# Nanobody substitutions at the interface with zebrafish thioredoxin domain-containing protein 17

The target was thioredoxin domain-containing protein 17 from Danio rerio. The site comprised its N-terminal strand and an adjacent helical surface, and the binder was a 121-residue nanobody (VHH).

Target sequence: MSKYEEVAVHGYEEFCKAVSDRKGKEIFAYFSGDKDEHGKSWCPDCVKAEPVVRAELPHLPEGTVFIYCQVGDRPYWKDSNNDFKKTLKLTGVPTLLRYGTPQKLVEEECFKADLVRMMFTED

Starting nanobody: QWQLVESGGGLVQAGGSLRLSCTASGFTYPIDIMGWYRQTAGNEREWVALIFSSGTAYYADSVKGRFTISRDNAKNTVYLQMNSLKPEDTAVYYCTAQVREPGTNWVYAYWGQGTPVTVSS

A model of the two together, with the target as the first chain:
Amino acid sequence: MSKYEEVAVHGYEEFCKAVSDRKGKEIFAYFSGDKDEHGKSWCPDCVKAEPVVRAELPHLPEGTVFIYCQVGDRPYWKDSNNDFKKTLKLTGVPTLLRYGTPQKLVEEECFKADLVRMMFTED
Amino acid sequence: QWQLVESGGGLVQAGGSLRLSCTASGFTYPIDIMGWYRQTAGNEREWVALIFSSGTAYYADSVKGRFTISRDNAKNTVYLQMNSLKPEDTAVYYCTAQVREPGTNWVYAYWGQGTPVTVSS
Repeated sequence: MSKYEEVAVHGYEEFCKAVSDRKGKEIFAYFSGDKDEHGKSWCPDCVKAEPVVRAELPHLPEGTVFIYCQVGDRPYWKDSNNDFKKTLKLTGVPTLLRYGTPQKLVEEECFKADLVRMMFTED
Repeated sequence: QWQLVESGGGLVQAGGSLRLSCTASGFTYPIDIMGWYRQTAGNEREWVALIFSSGTAYYADSVKGRFTISRDNAKNTVYLQMNSLKPEDTAVYYCTAQVREPGTNWVYAYWGQGTPVTVSS
């Protein structure tokens, strides 16, 4: 049995607040295109990656924070000047990263279960 | 005290079928996600399937079309129907559960003890 904190946020401002509220915690962040009223992301790779990421969450170290971030709609994401691309230097969705480090998985890497597990369990 | 108890493992010939079960007991809150992992000797656990309380199910590519996950929320039991079994499916199969504590951001992740499956050629 292990326990982790899951925080769902929408947009860059909420993401930044969630991070600032958890100073000193180990944080993994997953960035996905926004879900529609049926719960389906506009991003096909995000739809494929989410169950893989969720399947691996039990491997998170005790007390780790997992932030689920909906980045915005497709027009916002396609704007090369959006806040996520400018400040976090994100290049695509989905992205799974260890916040404060260079470790990240981008797009199709996010639905490779062994890569996700290594991200969560690697020192 | 909580328990996850797997059953249904065993020895089967290639092309055969097995049905795994896992019953959760002693949980205070409803279980959001149940699932199955498997592990071969010398390797890390790999995801097989997961299922949400809604009944929405997801599968690893290696088992799509051959394995079916289902759950009975009233019994807190998850099932894995494994058809067209191959020798590479030989592993210890672990049940998992993820539970969100209502009114908080905490998620608890649980593992069963495992049930061995051997598929002979």

All structures and binding effects described here were predicted, not measured. Residues are numbered sequentially along each chain, not by an antibody scheme. Each mutant was made from, and compared with, the best design so far, termed the template.

In the starting model, binder CDR3 residues N105, V107 and A109 formed backbone hydrogen bonds with target E6, Y4 and S2, respectively. Binder Y37, W47, L50 and Y58 covered the helical surface at target P51, V52, A55 and H59.

## The binder loops and the target N terminus

The first mutant carried D to N at position 32 and Y to D at position 108. Predicted affinity worsened greatly. Binder D32 had made no persistent contact, whereas Y108 had rested against target M1 and K3. The mutant could not be placed reliably on the target. Replacing an aromatic ring with a small carboxylate was the likelier cause, although neither substitution was tested alone.

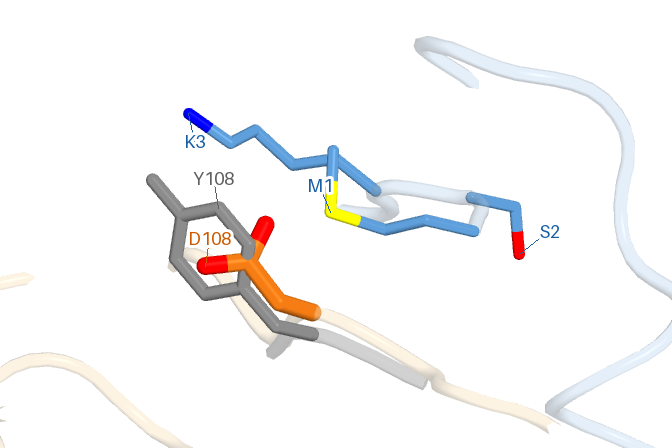
Y to D at position 108 near target M1, S2 and K3, with the old side chain gray, the new one orange and target residues blue. Throughout, dashed lines are the polar contacts of just the one model drawn; the text counts only contacts that most of the models share.

I to Y at position 33, F to W at position 52 and N to Y at position 105 were together predicted to weaken binding. Binder Y33 and W52 only grazed target R54, against which F52 had packed. Y105 kept the backbone bond to target E6 and lay along E5, E6 and V7, but lost the hydrogen bond to E5. The added aromatic surface apparently did not compensate for these losses.

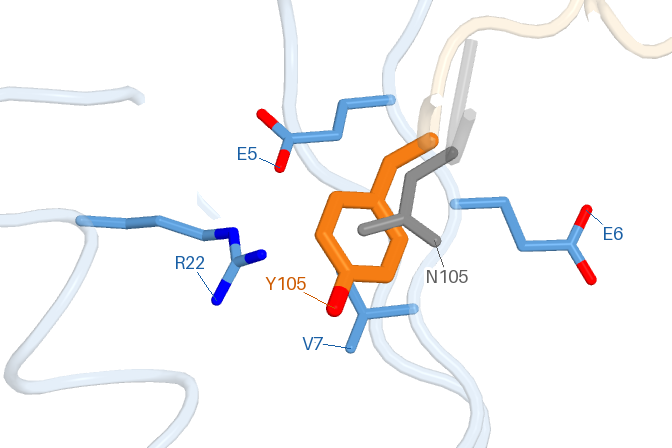
N to Y at position 105, with target E5, E6, V7 and R22.

After Y to D at position 108 and A to P at position 109, computed affinity was sharply reduced. No dependable complex emerged. Binder A109 had paired with the backbone of target S2 and touched P58. Proline lacks an amide hydrogen and restricts the backbone, so it may have disrupted this pairing, although D108 could also have been responsible.

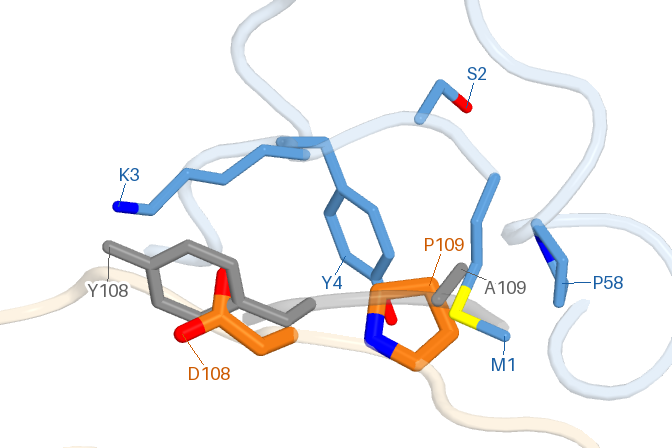
A to P at position 109 and Y to D at position 108, with target M1 to Y4 and P58.

Q to L at position 98, Y to S at position 108 and A to H at position 109 gave a binder predicted to be much poorer than the template. Binder Q98 had hydrogen bonded to target Y4 and the R54 backbone, which a leucine side chain cannot do. L98 merely brushed target Y4, and S108 scarcely reached S2 and K3. H109 retained the alanine's contacts, but binder W47, F52 and W111 lost packing against target V52, R54 and P58, respectively, suggesting a looser fit on the helical surface.

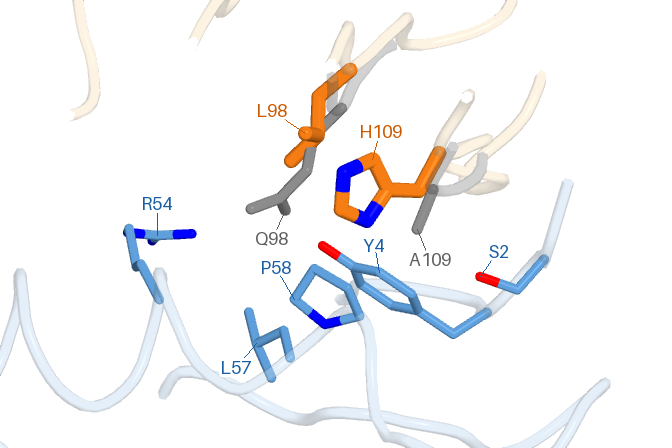
A to H at position 109 and Q to L at position 98, with target S2, Y4, R54, L57 and P58.

## The strand edge and the helical surface

According to the model, N to R at position 105, W to H at position 106 and V to F at position 107 probably impaired recognition severely. The original residues had run alongside the target strand, with binder W106 spanning target K3, Y4 and E5 and its neighbours supplying backbone bonds. The mutant's placement was uncertain, perhaps because the smaller histidine and bulkier flanking residues no longer supported that pairing.

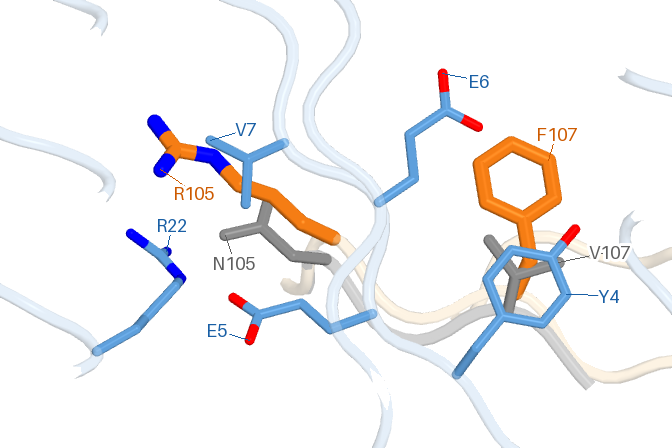
N to R at position 105 and V to F at position 107, with target Y4 to V7 and R22.

With S to D at position 53 and T to N at position 56, modelled binding was stronger than in the template. Neither CDR2 position contacted the target consistently before or after, and binder N105 lost its hydrogen bond to target E5. The contacts therefore did not explain the gain. Both substitutions were carried forward.

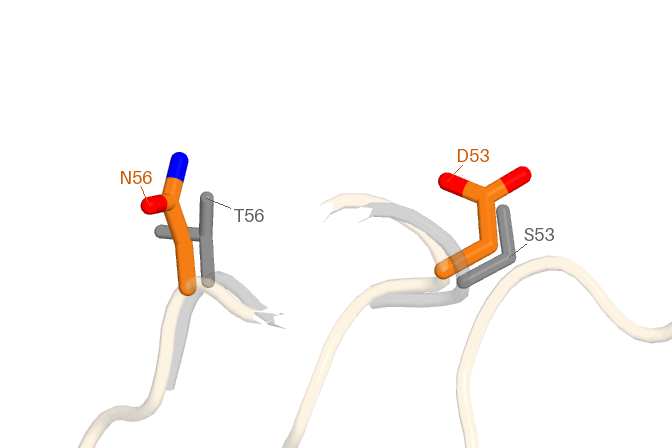
S to D at position 53 and T to N at position 56, with no target residue close enough to draw.

The next mutant carried L to W at position 50 and A to L at position 109. Predicted affinity fell steeply. Both larger side chains gained contacts, W50 with target R54 and L109 with target Y4. However, binder Y37 and W47 lost packing against target A55 and V52, and the backbone hydrogen bond from binder R45 to target H59 disappeared. The extra bulk may have displaced the framework.

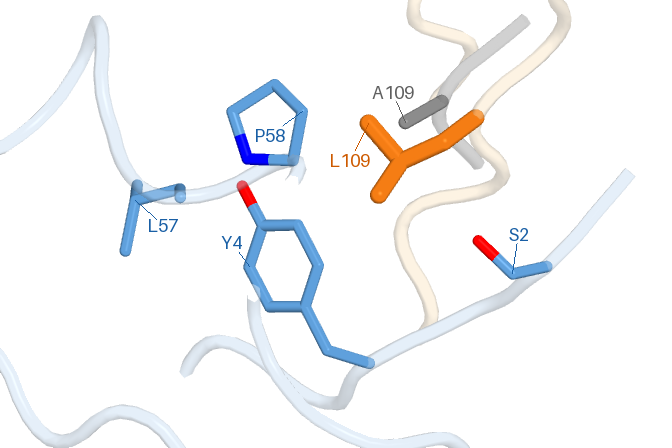
A to L at position 109, with target S2, Y4, L57 and P58.

Q to E at position 98, R to P at position 100 and Y to D at position 108 were predicted to weaken binding. Binder E98 preserved the contacts with target Y4 and P58, while P100 gave up the salt bridge to target E6. D108 traded packing against target M1 and K3 for a salt bridge with K3, which binder E101 also engaged. Charge pairing with this lysine seemed insufficient to offset the other changes.

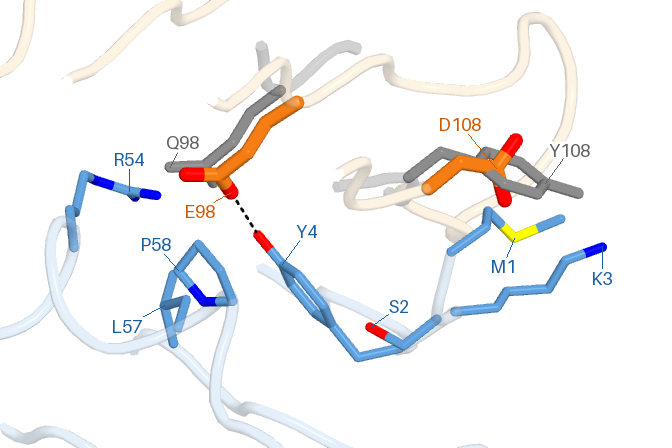
Q to E at position 98 and Y to D at position 108, with target M1 to Y4, R54, L57 and P58.

Computed affinity after F to E at position 52 and N to H at position 105 was reduced. Binder F52 had lain against target R54, but E52 made no lasting contact despite its complementary charge. H105 added contacts with target V7 and the E6 backbone, while binder Q98 lost those with target Y4 and P58. A local gain on the strand may thus have been outweighed elsewhere.

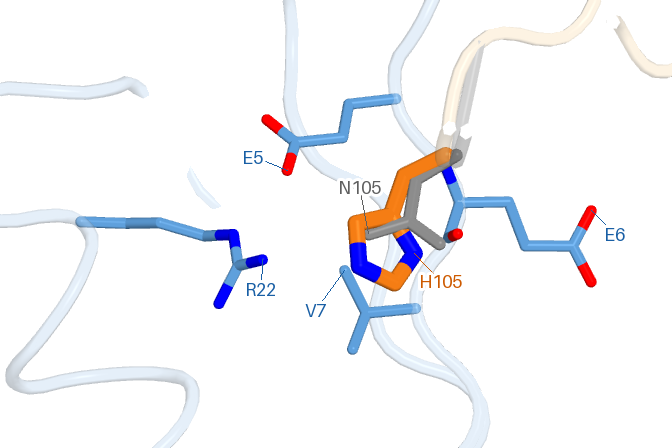
N to H at position 105, with target E5, E6, V7 and R22.

## CDR3 and the surrounding loops

Q to M at position 98 and V to Y at position 107 gave a binder predicted to be about on par with the template, which was retained. M98 still touched target P58 but no longer hydrogen bonded to Y4. Y107 kept its backbone pairing and extended its packing to target E6, while binder R100 lost its salt bridge to E6 and F52 its contact with target R54. Gains and losses plausibly cancelled.

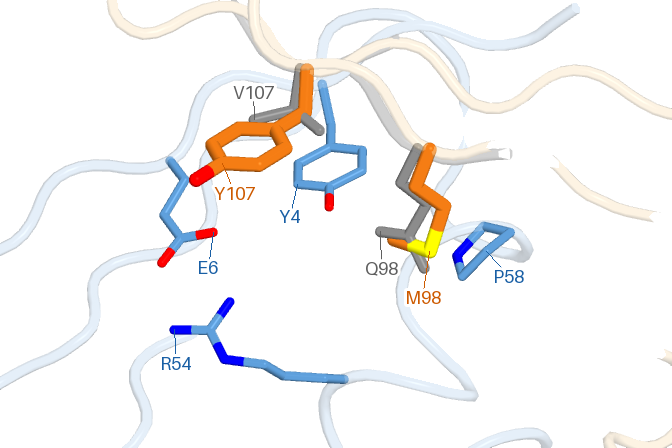
V to Y at position 107 and Q to M at position 98, with target Y4, E6, R54 and P58.

In the model, P to S at position 30 and S to D at position 54 probably enhanced recognition of the target. Neither binder position had a stable target contact in either design, leaving the improvement unexplained by the interface. This mutant became the template.

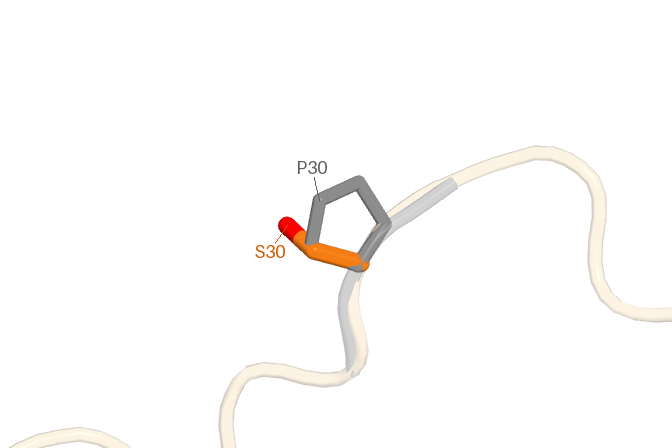
P to S at position 30, with no target residue near enough to show.

With R to N at position 100, Y to S at position 108 and A to T at position 109, predicted binding was stronger than in the template. N100 lacked the salt bridge to target E6, and S108 touched target M1 but no longer K3. T109 preserved the backbone bond to target S2 and the packing against P58. No contact was gained, although threonine's preference for extended backbones might have steadied the pairing. All three substitutions were carried forward.

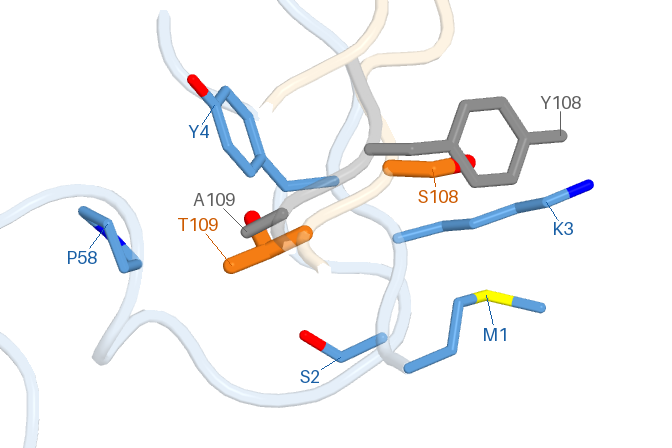
A to T at position 109 and Y to S at position 108, with target M1 to Y4 and P58.

Another mutant carried N to M at position 105, W to T at position 106 and T to N at position 109. Expected affinity worsened greatly, and no reliable binding arrangement was found. All three original residues had engaged the target strand. Losing the tryptophan's broad cover of target K3, Y4 and E5 was one plausible cause.

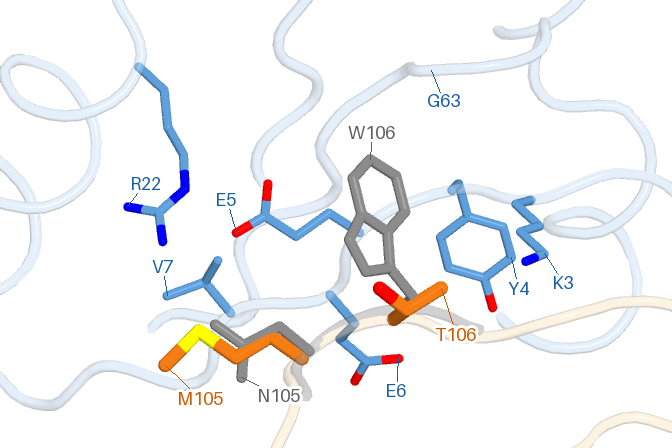
N to M at position 105 and W to T at position 106, with target K3 to V7, R22 and G63.

D to S at position 53, S to D at position 108 and T to A at position 109 were predicted to weaken binding severely. Binder S108 had contacted target M1, and T109 had contacted S2 and P58, but the mutant's contacts could not be assigned confidently. Two substitutions restored starting residues, casting suspicion on D108, although the reversions may also have undone earlier gains.

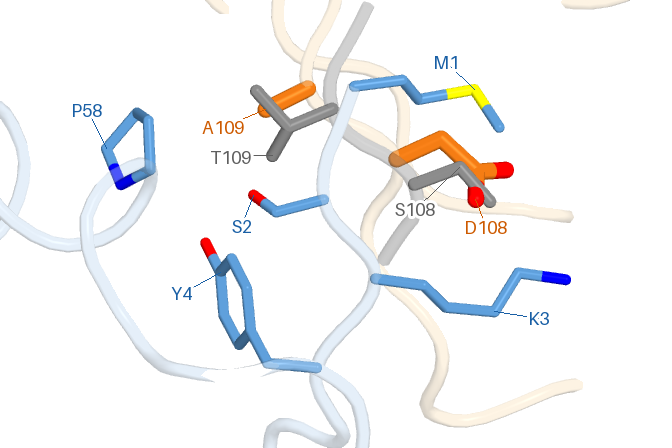
T to A at position 109 and S to D at position 108, with target M1 to Y4 and P58.

After D to S at position 53, Q to L at position 98 and T to H at position 109, computed affinity was far lower. Binder Q98 and T109 had both packed against target P58, and the mutant yielded no trustworthy complex. L98 and H109 had also fared poorly together earlier, suggesting that one or both fitted this region badly.

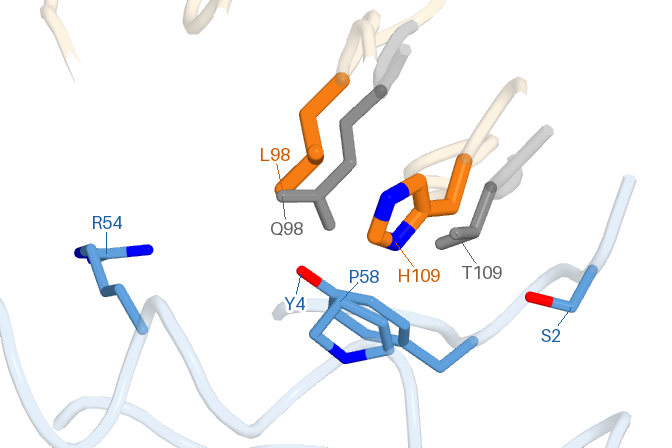
T to H at position 109 and Q to L at position 98, with target S2, Y4, R54 and P58.

## The interface as a whole

The best design carried S30, D53, D54, N56, N100, S108 and T109. It was predicted to bind far better than the starting nanobody, with a confidently modelled interface.

Final nanobody: QWQLVESGGGLVQAGGSLRLSCTASGFTYSIDIMGWYRQTAGNEREWVALIFDDGNAYYADSVKGRFTISRDNAKNTVYLQMNSLKPEDTAVYYCTAQVNEPGTNWVSTYWGQGTPVTVSS

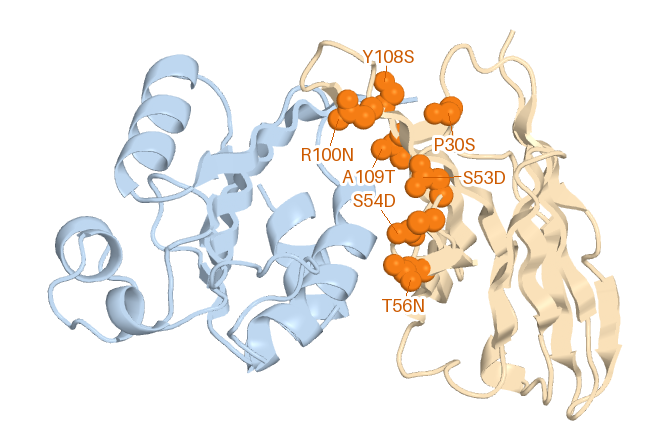
The final complex, with the target pale blue, the binder pale orange and side chains that differ from the start as orange spheres.

The predictions favored a CDR3 that paired with the target backbone at E6, Y4 and S2 through binder positions 105, 107 and 109. The preferred side chains were a small amide at 105, a broad tryptophan at 106 and a compact threonine or alanine at 109. Valine or tyrosine was accommodated at 107, neutral serine or tyrosine at 108, and glutamine or methionine at 98. On the helical surface, the favored designs kept aromatic and aliphatic packing from binder Y37, W47, L50, Y58 and W111, with E44 against target R117. Polar or acidic residues at binder positions 30, 53, 54 and 56 accompanied gains without direct contacts, and the salt bridge from position 100 was dispensable.

The predictions disfavored every mutant that replaced binder F52, N105 or W106, or introduced W50, L98, D108, or P, H, L or N at 109. Because substitutions always came in groups, these preferences remained inferences. Overall, preserving strand pairing and framework packing together appeared more useful than adding bulk or salt bridges.